Substitutions in an antibody Fv directed at NapD

The target is the periplasmic nitrate reductase chaperone NapD from Flavobacteriaceae, or possibly one domain of it.

Target sequence: MPIKSYLVHPSEGKKDQLAQKLSNMEHCEVLPAENEEVLILVTETNSKQEEEILKENLEQISDIKLMAMVSGFDTPKNT

Starting Fv, numbered sequentially along each chain: VH: QVQLVQSGAEVKKPGASVKVSCKASGYTDSIYAISWVRQAPGQGIEWMGWILDYGGFVNYAQKVQGRVTMTTDRSTSTAYMDLRSLRSDDTAVYYCAREIDDDDDDDDDDDYKLVWGQGTTVTVSS VL: DVVMTQSPLSLPVTLGQPASISCRSSQSDPKRRRSSYLNWFQQRPGQSPRRLIYKVSNRDSGVPDRFSGSGSGTDFTLKISRVEAEDVGFYYCMQFVGFQMTFGGGTKVEIK

All structures and binding effects described here are computed, not measured.

1. VH W50→P + VH Y54→Q greatly underperforms the starting design in silico, leaving that design as the parent. In the parent, VH W50 rests against target L31 and F73, and VH Y54 against target L7 and H9. The variant cannot be placed reliably on the target. Losing these aromatic surfaces is a plausible cause, and proline may also distort the backbone, but the two substitutions cannot be judged separately.

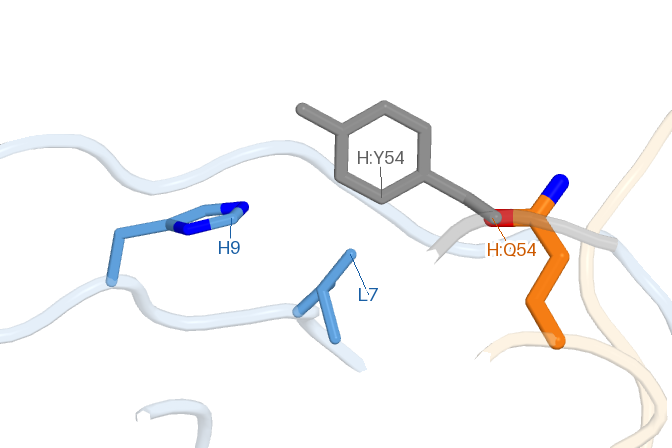
VH Y54→Q beside target L7 and H9, with the old side chain in gray, the new one in orange and target residues in blue. In every panel, a dashed line is a polar contact in that particular model; the description keeps to bonds found in a majority of the models.

2. VL R32→L improves predicted binding and becomes the parent. Arginine forms a salt bridge with target E29 and a hydrogen bond to the backbone of target C28. Leucine gives these up but lies across target H27, C28, E29, V42 and E44, suggesting that broad packing is worth more here than the charge pair. Elsewhere, VH N59 meets target L31, and new hydrogen bonds join VH Y112 to target D74 and VL K31 to the target S23 backbone, while VL Y37 leaves target I3.

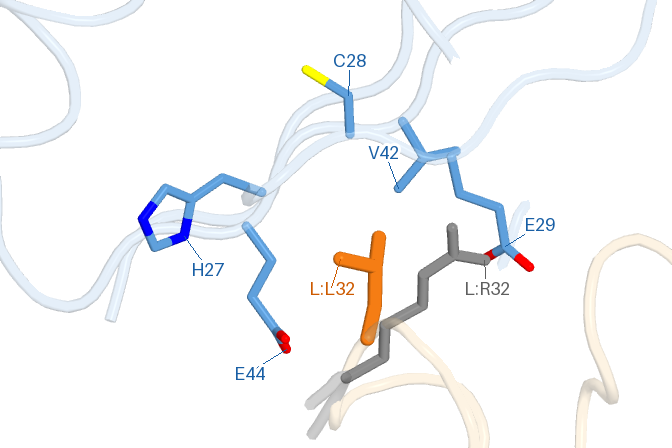
VL R32→L with target H27, C28, E29, V42 and E44.

3. VH D53→N + VH D109→T outperforms the parent in silico, and both substitutions are carried forward. Neither aspartate has a persistent target contact, nor does VH N53, and VH T109 only grazes target N78. VH L52 loses its contact with target I40. The contacts do not explain the gain, although removing negative charge may ease repulsion from an acidic target.

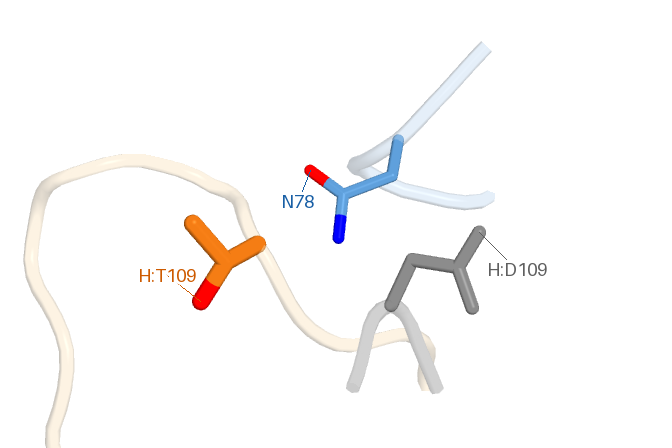
VH D109→T near target N78, with the old binder superimposed on the new pose.

4. With VH L52→I + VL R33→K, predicted binding is sharply reduced, and the parent is kept. There, VH L52 touches target F73, while VL R33 contacts target M1 and hydrogen-bonds to target N46 and, through its own backbone, to target E44. No dependable pose emerges for the variant. Hydrophobicity and charge are conserved, so side-chain shape or hydrogen-bonding geometry probably matters at one or both sites.

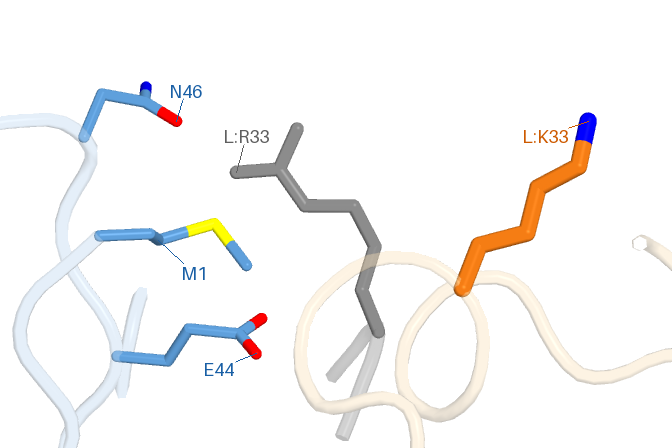
VL R33→K overlaid on the earlier pose, with target M1, E44 and N46.

5. VH Y112→I + VL F99→V underperforms by a wide margin in silico and is discarded. The parent's VL F99 sits in a largely hydrophobic patch formed by target E29, V30, L31, I40, V42 and F73. VH Y112 hydrogen-bonds to target D74 and lies along target D74 to P76. The variant's placement is uncertain. Valine may be too small to cover the patch, though losing the tyrosine could also contribute.

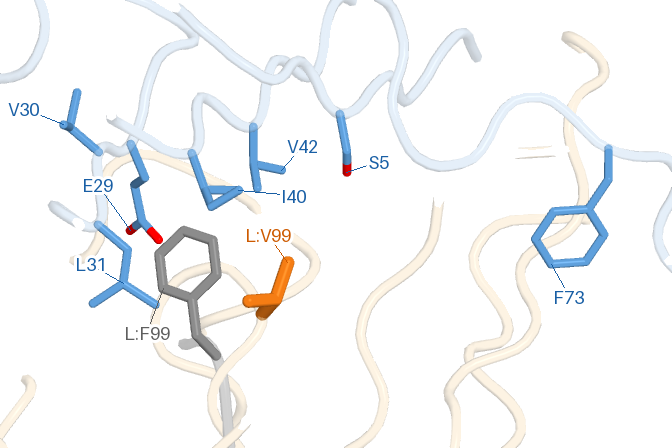
VL F99→V among target E29, V30, L31, I40, V42 and F73.

6. For VH I31→L + VL L32→F, predicted binding is improved, making this variant the parent. VH L31 keeps the contact with target V70 and the backbone-to-backbone hydrogen bond with target S71, and also reaches target L7. VL F32 covers the same residues as leucine except target V42. VH L52 shifts from target F73 to L7, VH Y54 gains target H9, and VH Y112 trades target D74 for S71. Fuller packing around target L7 may underlie the gain, but neither substitution is tested alone.

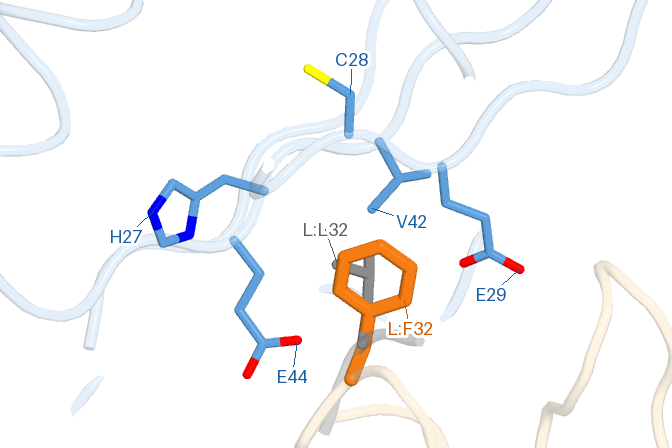
VL L32→F with target H27, C28, E29, V42 and E44.

7. VH Y54→L strongly reduces predicted binding and is not retained. Tyrosine lies against target L7 and H9 and hydrogen-bonds to the histidine, whereas leucine only brushes target L7. Across the interface, VL F32 loses target C28, and VL R33 and R34 lose hydrogen bonds to the target backbone. The site appears to need the ring's reach, its hydroxyl or both.

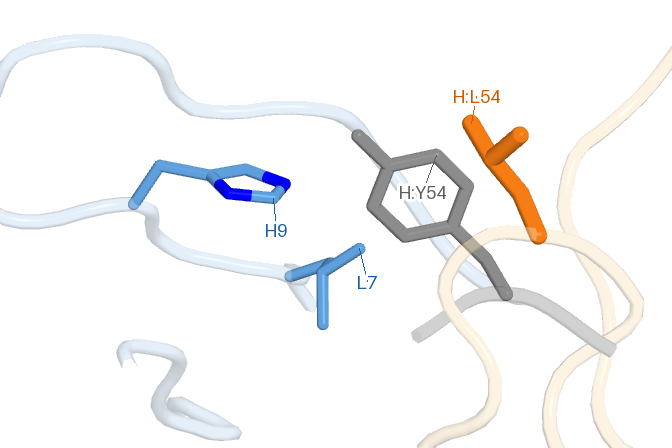
VH Y54→L beside target L7 and H9.

8. VL F99→D falls far below the parent in silico and is dropped. The phenyl ring's contacts, including target V30, L31, I40, V42 and F73, are mostly nonpolar, and without it no reliable complex is modelled. Aspartate would place a charge in this patch, near the like charge of target E29, which probably compounds the loss of packing.

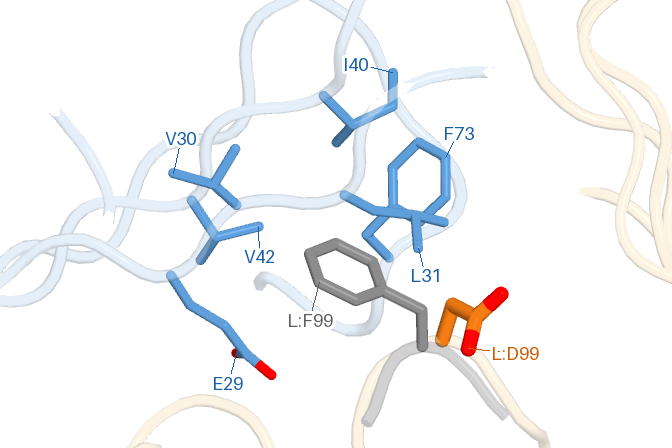
VL F99→D overlaid on the earlier pose, with target E29, V30, L31, I40, V42 and F73.

9. Predicted binding of VH L52→N + VH F57→L is greatly reduced, so the parent stands. VH L52 normally touches target L7, and VH F57 spans target L31 to A33 and V38 to I40. The variant has no well-defined pose. One substitution adds polarity and the other removes a broad ring, and either could weaken this hydrophobic cluster.

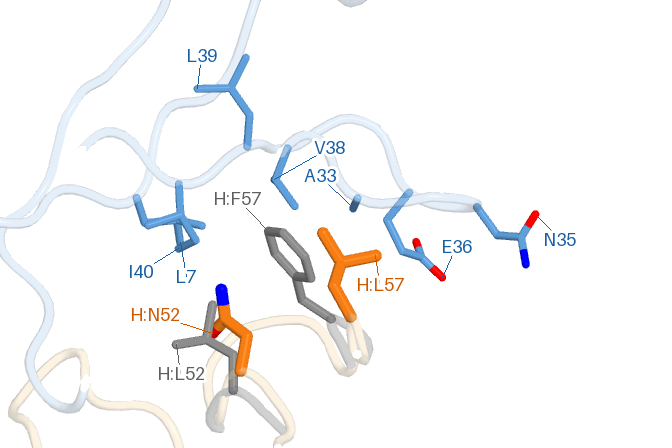
VH L52→N + VH F57→L overlaid on the earlier pose, with target residues including L7, A33, V38, L39 and I40.

10. VL N39→L + VL F96→M markedly underperforms in silico and is set aside. VL L39 presses on target D74, which asparagine only skims, while VL M96 keeps target F73 but loses the ring's contact with D74. VL R51 gains a salt bridge to target D74, and the VL G98 backbone a hydrogen bond to target E29. However, VL F32 comes away from target H27, C28 and E44, a loss that the new polar contacts may fail to offset.

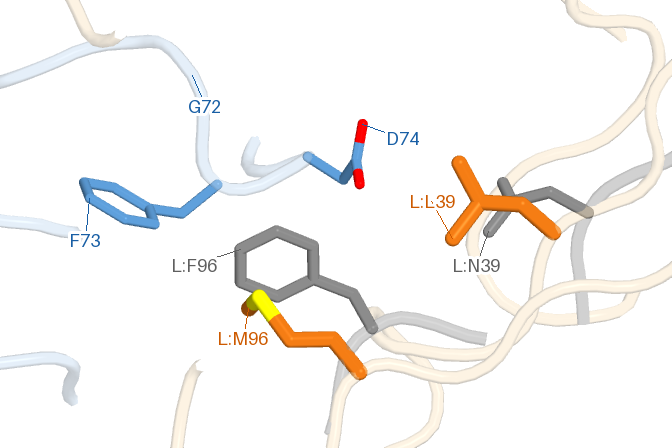
VL N39→L + VL F96→M with target G72, F73 and D74.

11. VL F99→H leaves predicted binding much reduced, and phenylalanine stays. The variant cannot be positioned with confidence. Histidine retains a flat ring but is smaller and more polar, which suggests that the patch around target L31, I40, V42 and F73 requires hydrophobicity as well as ring shape.

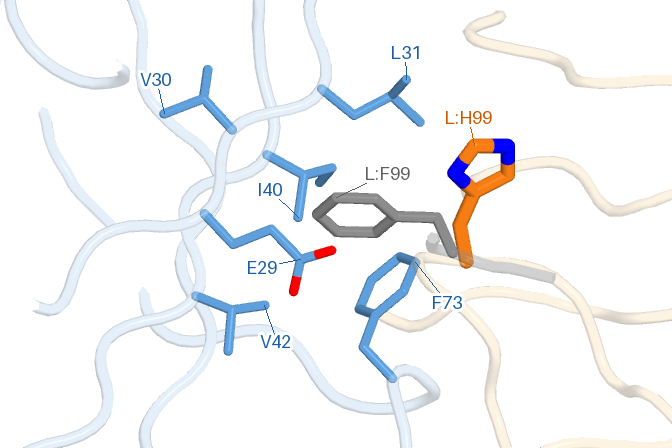
VL F99→H overlaid on the earlier pose, with target E29, V30, L31, I40, V42 and F73.

12. VL R33→G + VL Y54→D heavily underperforms the parent in silico and is rejected. VL R33 contacts target M1, forms a salt bridge and a backbone hydrogen bond with target E44, and bonds to the target T45 backbone. Glycine keeps none of this, and neighbouring VL F32 and R34 also lose packing. The framework residue VL Y54 has no lasting contact, and its replacement scarcely reaches target T75. New contacts elsewhere with target I3, T75 and N78 apparently do not compensate for the loosened CDR-L1.

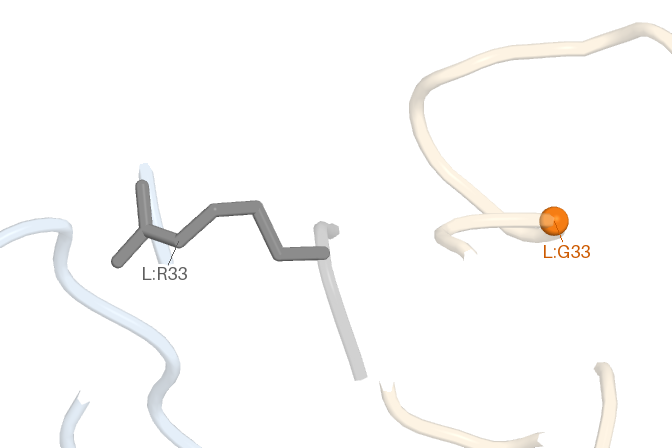
VL R33→G, with the old binder superimposed on the new pose and no target residue near enough to be drawn.

13. With VH G55→N, predicted binding drops steeply, and the parent is retained. Glycine makes only glancing contact with target E36, so lost contacts do not explain why the variant lacks a reliable pose. CDR-H2 may need a backbone conformation that favors glycine, or may have no room here for a side chain.

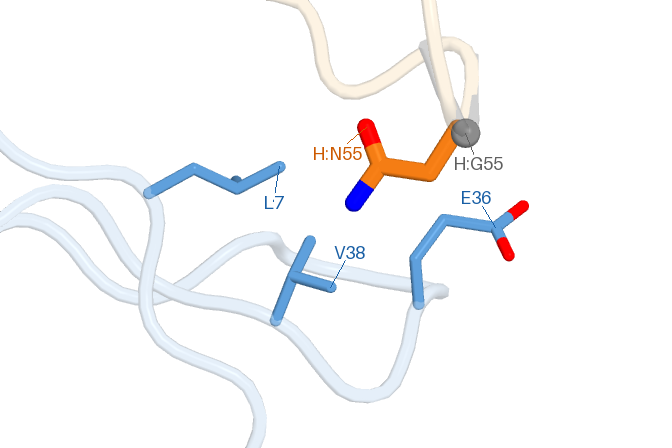
VH G55→N overlaid on the earlier pose, with target L7, E36 and V38.

14. VH W50→L + VH E99→V performs far worse in silico and is not adopted. In the parent, VH W50 covers target L31 and F73, and VH E99 hydrogen-bonds to the backbone of target G72 and D74. Valine would relieve the like-charge approach to target D74 but cannot make those side-chain bonds, and leucine offers less surface than tryptophan. The variant's pose is unresolved, and either loss could be responsible.

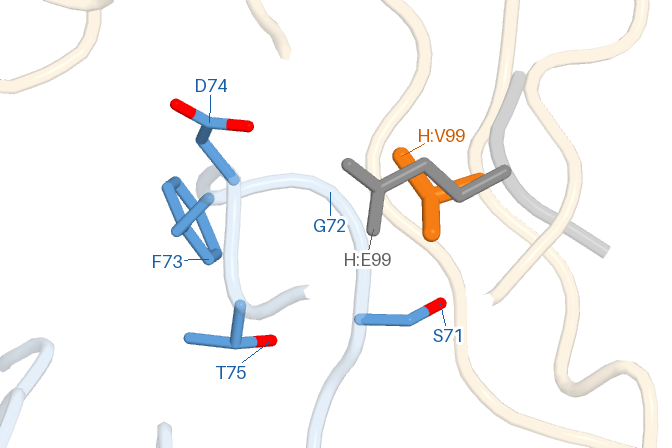
VH E99→V overlaid on the earlier pose, with target S71 to T75.

15. VL F96→M + VL F99→L substantially reduces predicted binding, and neither substitution is kept. Both parent rings meet target F73, with VL F96 also touching target D74 and VL F99 covering the adjacent strands. No trustworthy pose is obtained. Since both replacements are nonpolar, hydrophobicity alone seems insufficient at one or both positions.

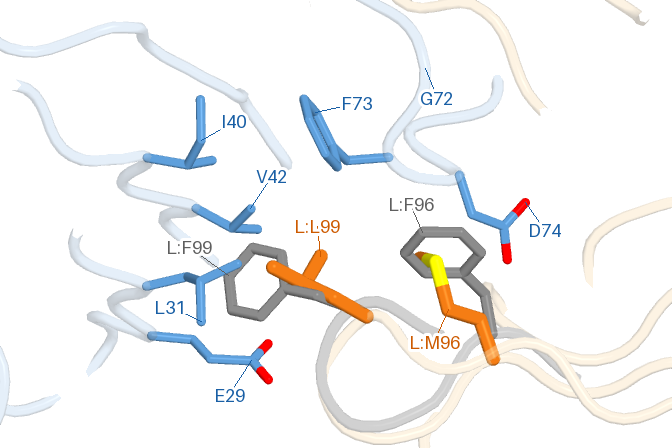
VL F96→M + VL F99→L overlaid on the earlier pose, with target residues including L31, I40, V42, F73 and D74.

16. VL R33→P underperforms severely in silico and is discarded. Proline lacks both the positive charge and the backbone NH available to arginine for pairing with target E44, and its ring could reshape CDR-L1. Any of these effects may explain why the variant has no settled position on the target.

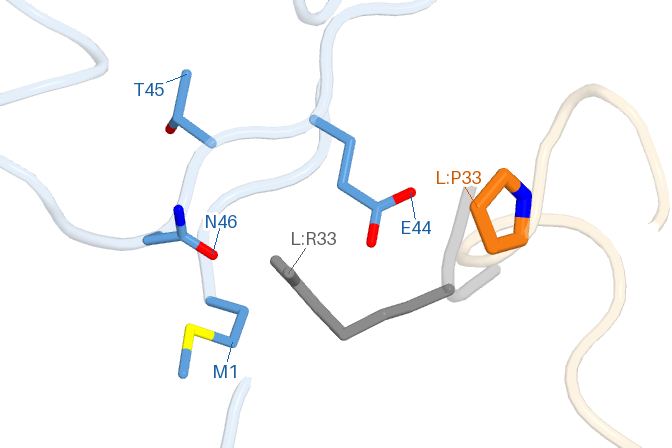
VL R33→P overlaid on the earlier pose, with target M1, E44, T45 and N46.

17. For VL R33→M + VL F99→L, predicted binding is far weaker, and the parent remains. Methionine keeps a long side chain but cannot reproduce the salt bridge to target E44, while leucine offers less surface to target L31, I40, V42 and F73. The modelled complex is unreliable, and the loss cannot be assigned to either substitution.

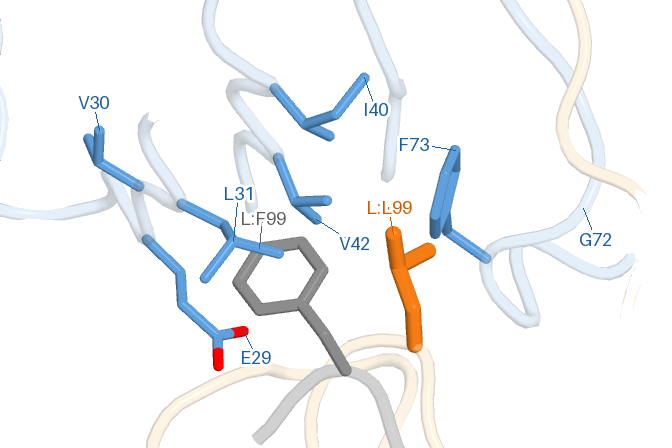
VL F99→L overlaid on the earlier pose, with target residues including E29, L31, I40, V42 and F73.

18. VH D111→K + VH Y112→L greatly underperforms in silico and is not carried forward. VH D111 lies against target K77 and hydrogen-bonds to its backbone, whereas lysine holds no stable contact, possibly through charge repulsion. VH L112 meets target D74 and P76 in place of the tyrosine's contact with target S71. Farther away, VL F32 and R33 lose packing against target E44, and VL R33 loses its bond to target T45, so the cost may extend beyond CDR-H3.

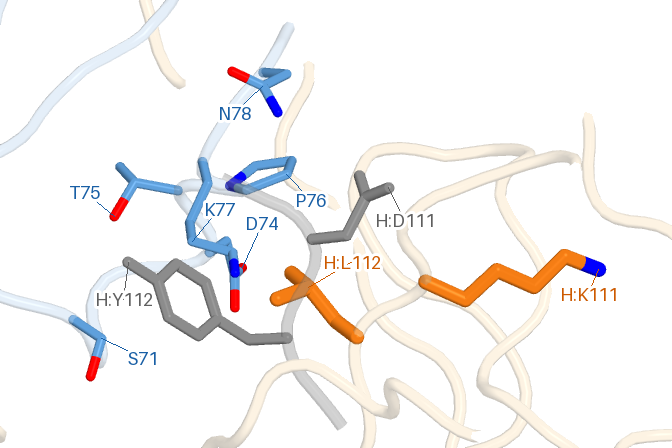
VH D111→K + VH Y112→L with target S71 and D74 to N78.

The best design is variant 6, which far outperforms the starting Fv in silico and has a confidently predicted interface. Relative to the start, it carries VH I31→L + VH D53→N + VH D109→T + VL R32→F.

Final sequence: VH: QVQLVQSGAEVKKPGASVKVSCKASGYTDSLYAISWVRQAPGQGIEWMGWILNYGGFVNYAQKVQGRVTMTTDRSTSTAYMDLRSLRSDDTAVYYCAREIDDDDDDDDTDDYKLVWGQGTTVTVSS VL: DVVMTQSPLSLPVTLGQPASISCRSSQSDPKFRRSSYLNWFQQRPGQSPRRLIYKVSNRDSGVPDRFSGSGSGTDFTLKISRVEAEDVGFYYCMQFVGFQMTFGGGTKVEIK

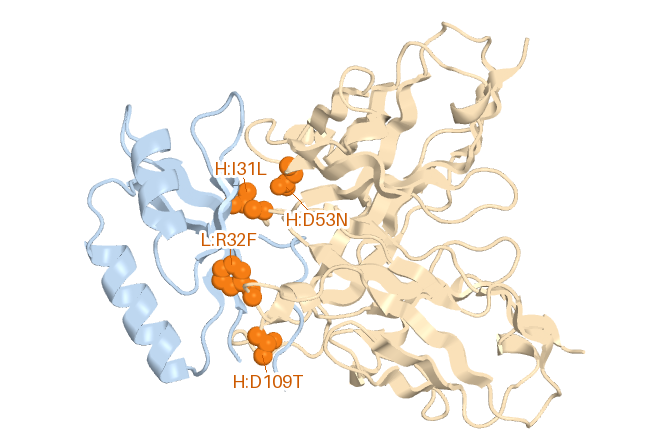
The whole final complex, with the target in pale blue, the binder in pale orange and side chains that differ from the start as orange spheres.

The predictions favor a binder that covers the hydrophobic surface around target L7, L31, I40, V42 and F73 with large nonpolar side chains. Single substitutions support phenylalanine at VL 99 and tyrosine at VH 54, where the ring reaches target H9 and makes a hydrogen bond. VH L31, W50, L52 and F57 and VL F96 complete this surface, although their evidence comes from paired substitutions. At VL 32, leucine is favored over a salt-bridging arginine, and phenylalanine serves in the best design.

Around this core, the models favor precisely placed polar groups: VL R33 paired with target E44, and VH E99 and D111 bonded to the backbone of the target's C-terminal loop. The best model also retains the salt bridge from VL R34 to target E29 and the backbone bonds from VH L31 and A33 to target S71. Neutral residues at VH 53 and 109 are favored as a pair over aspartates that lack a partner. The predictions argue against polar residues at VL 99, shrinking the interface aromatics, proline at VL 33 and asparagine in place of VH G55, and suggest that new contacts elsewhere are a poor exchange for loosening CDR-L1.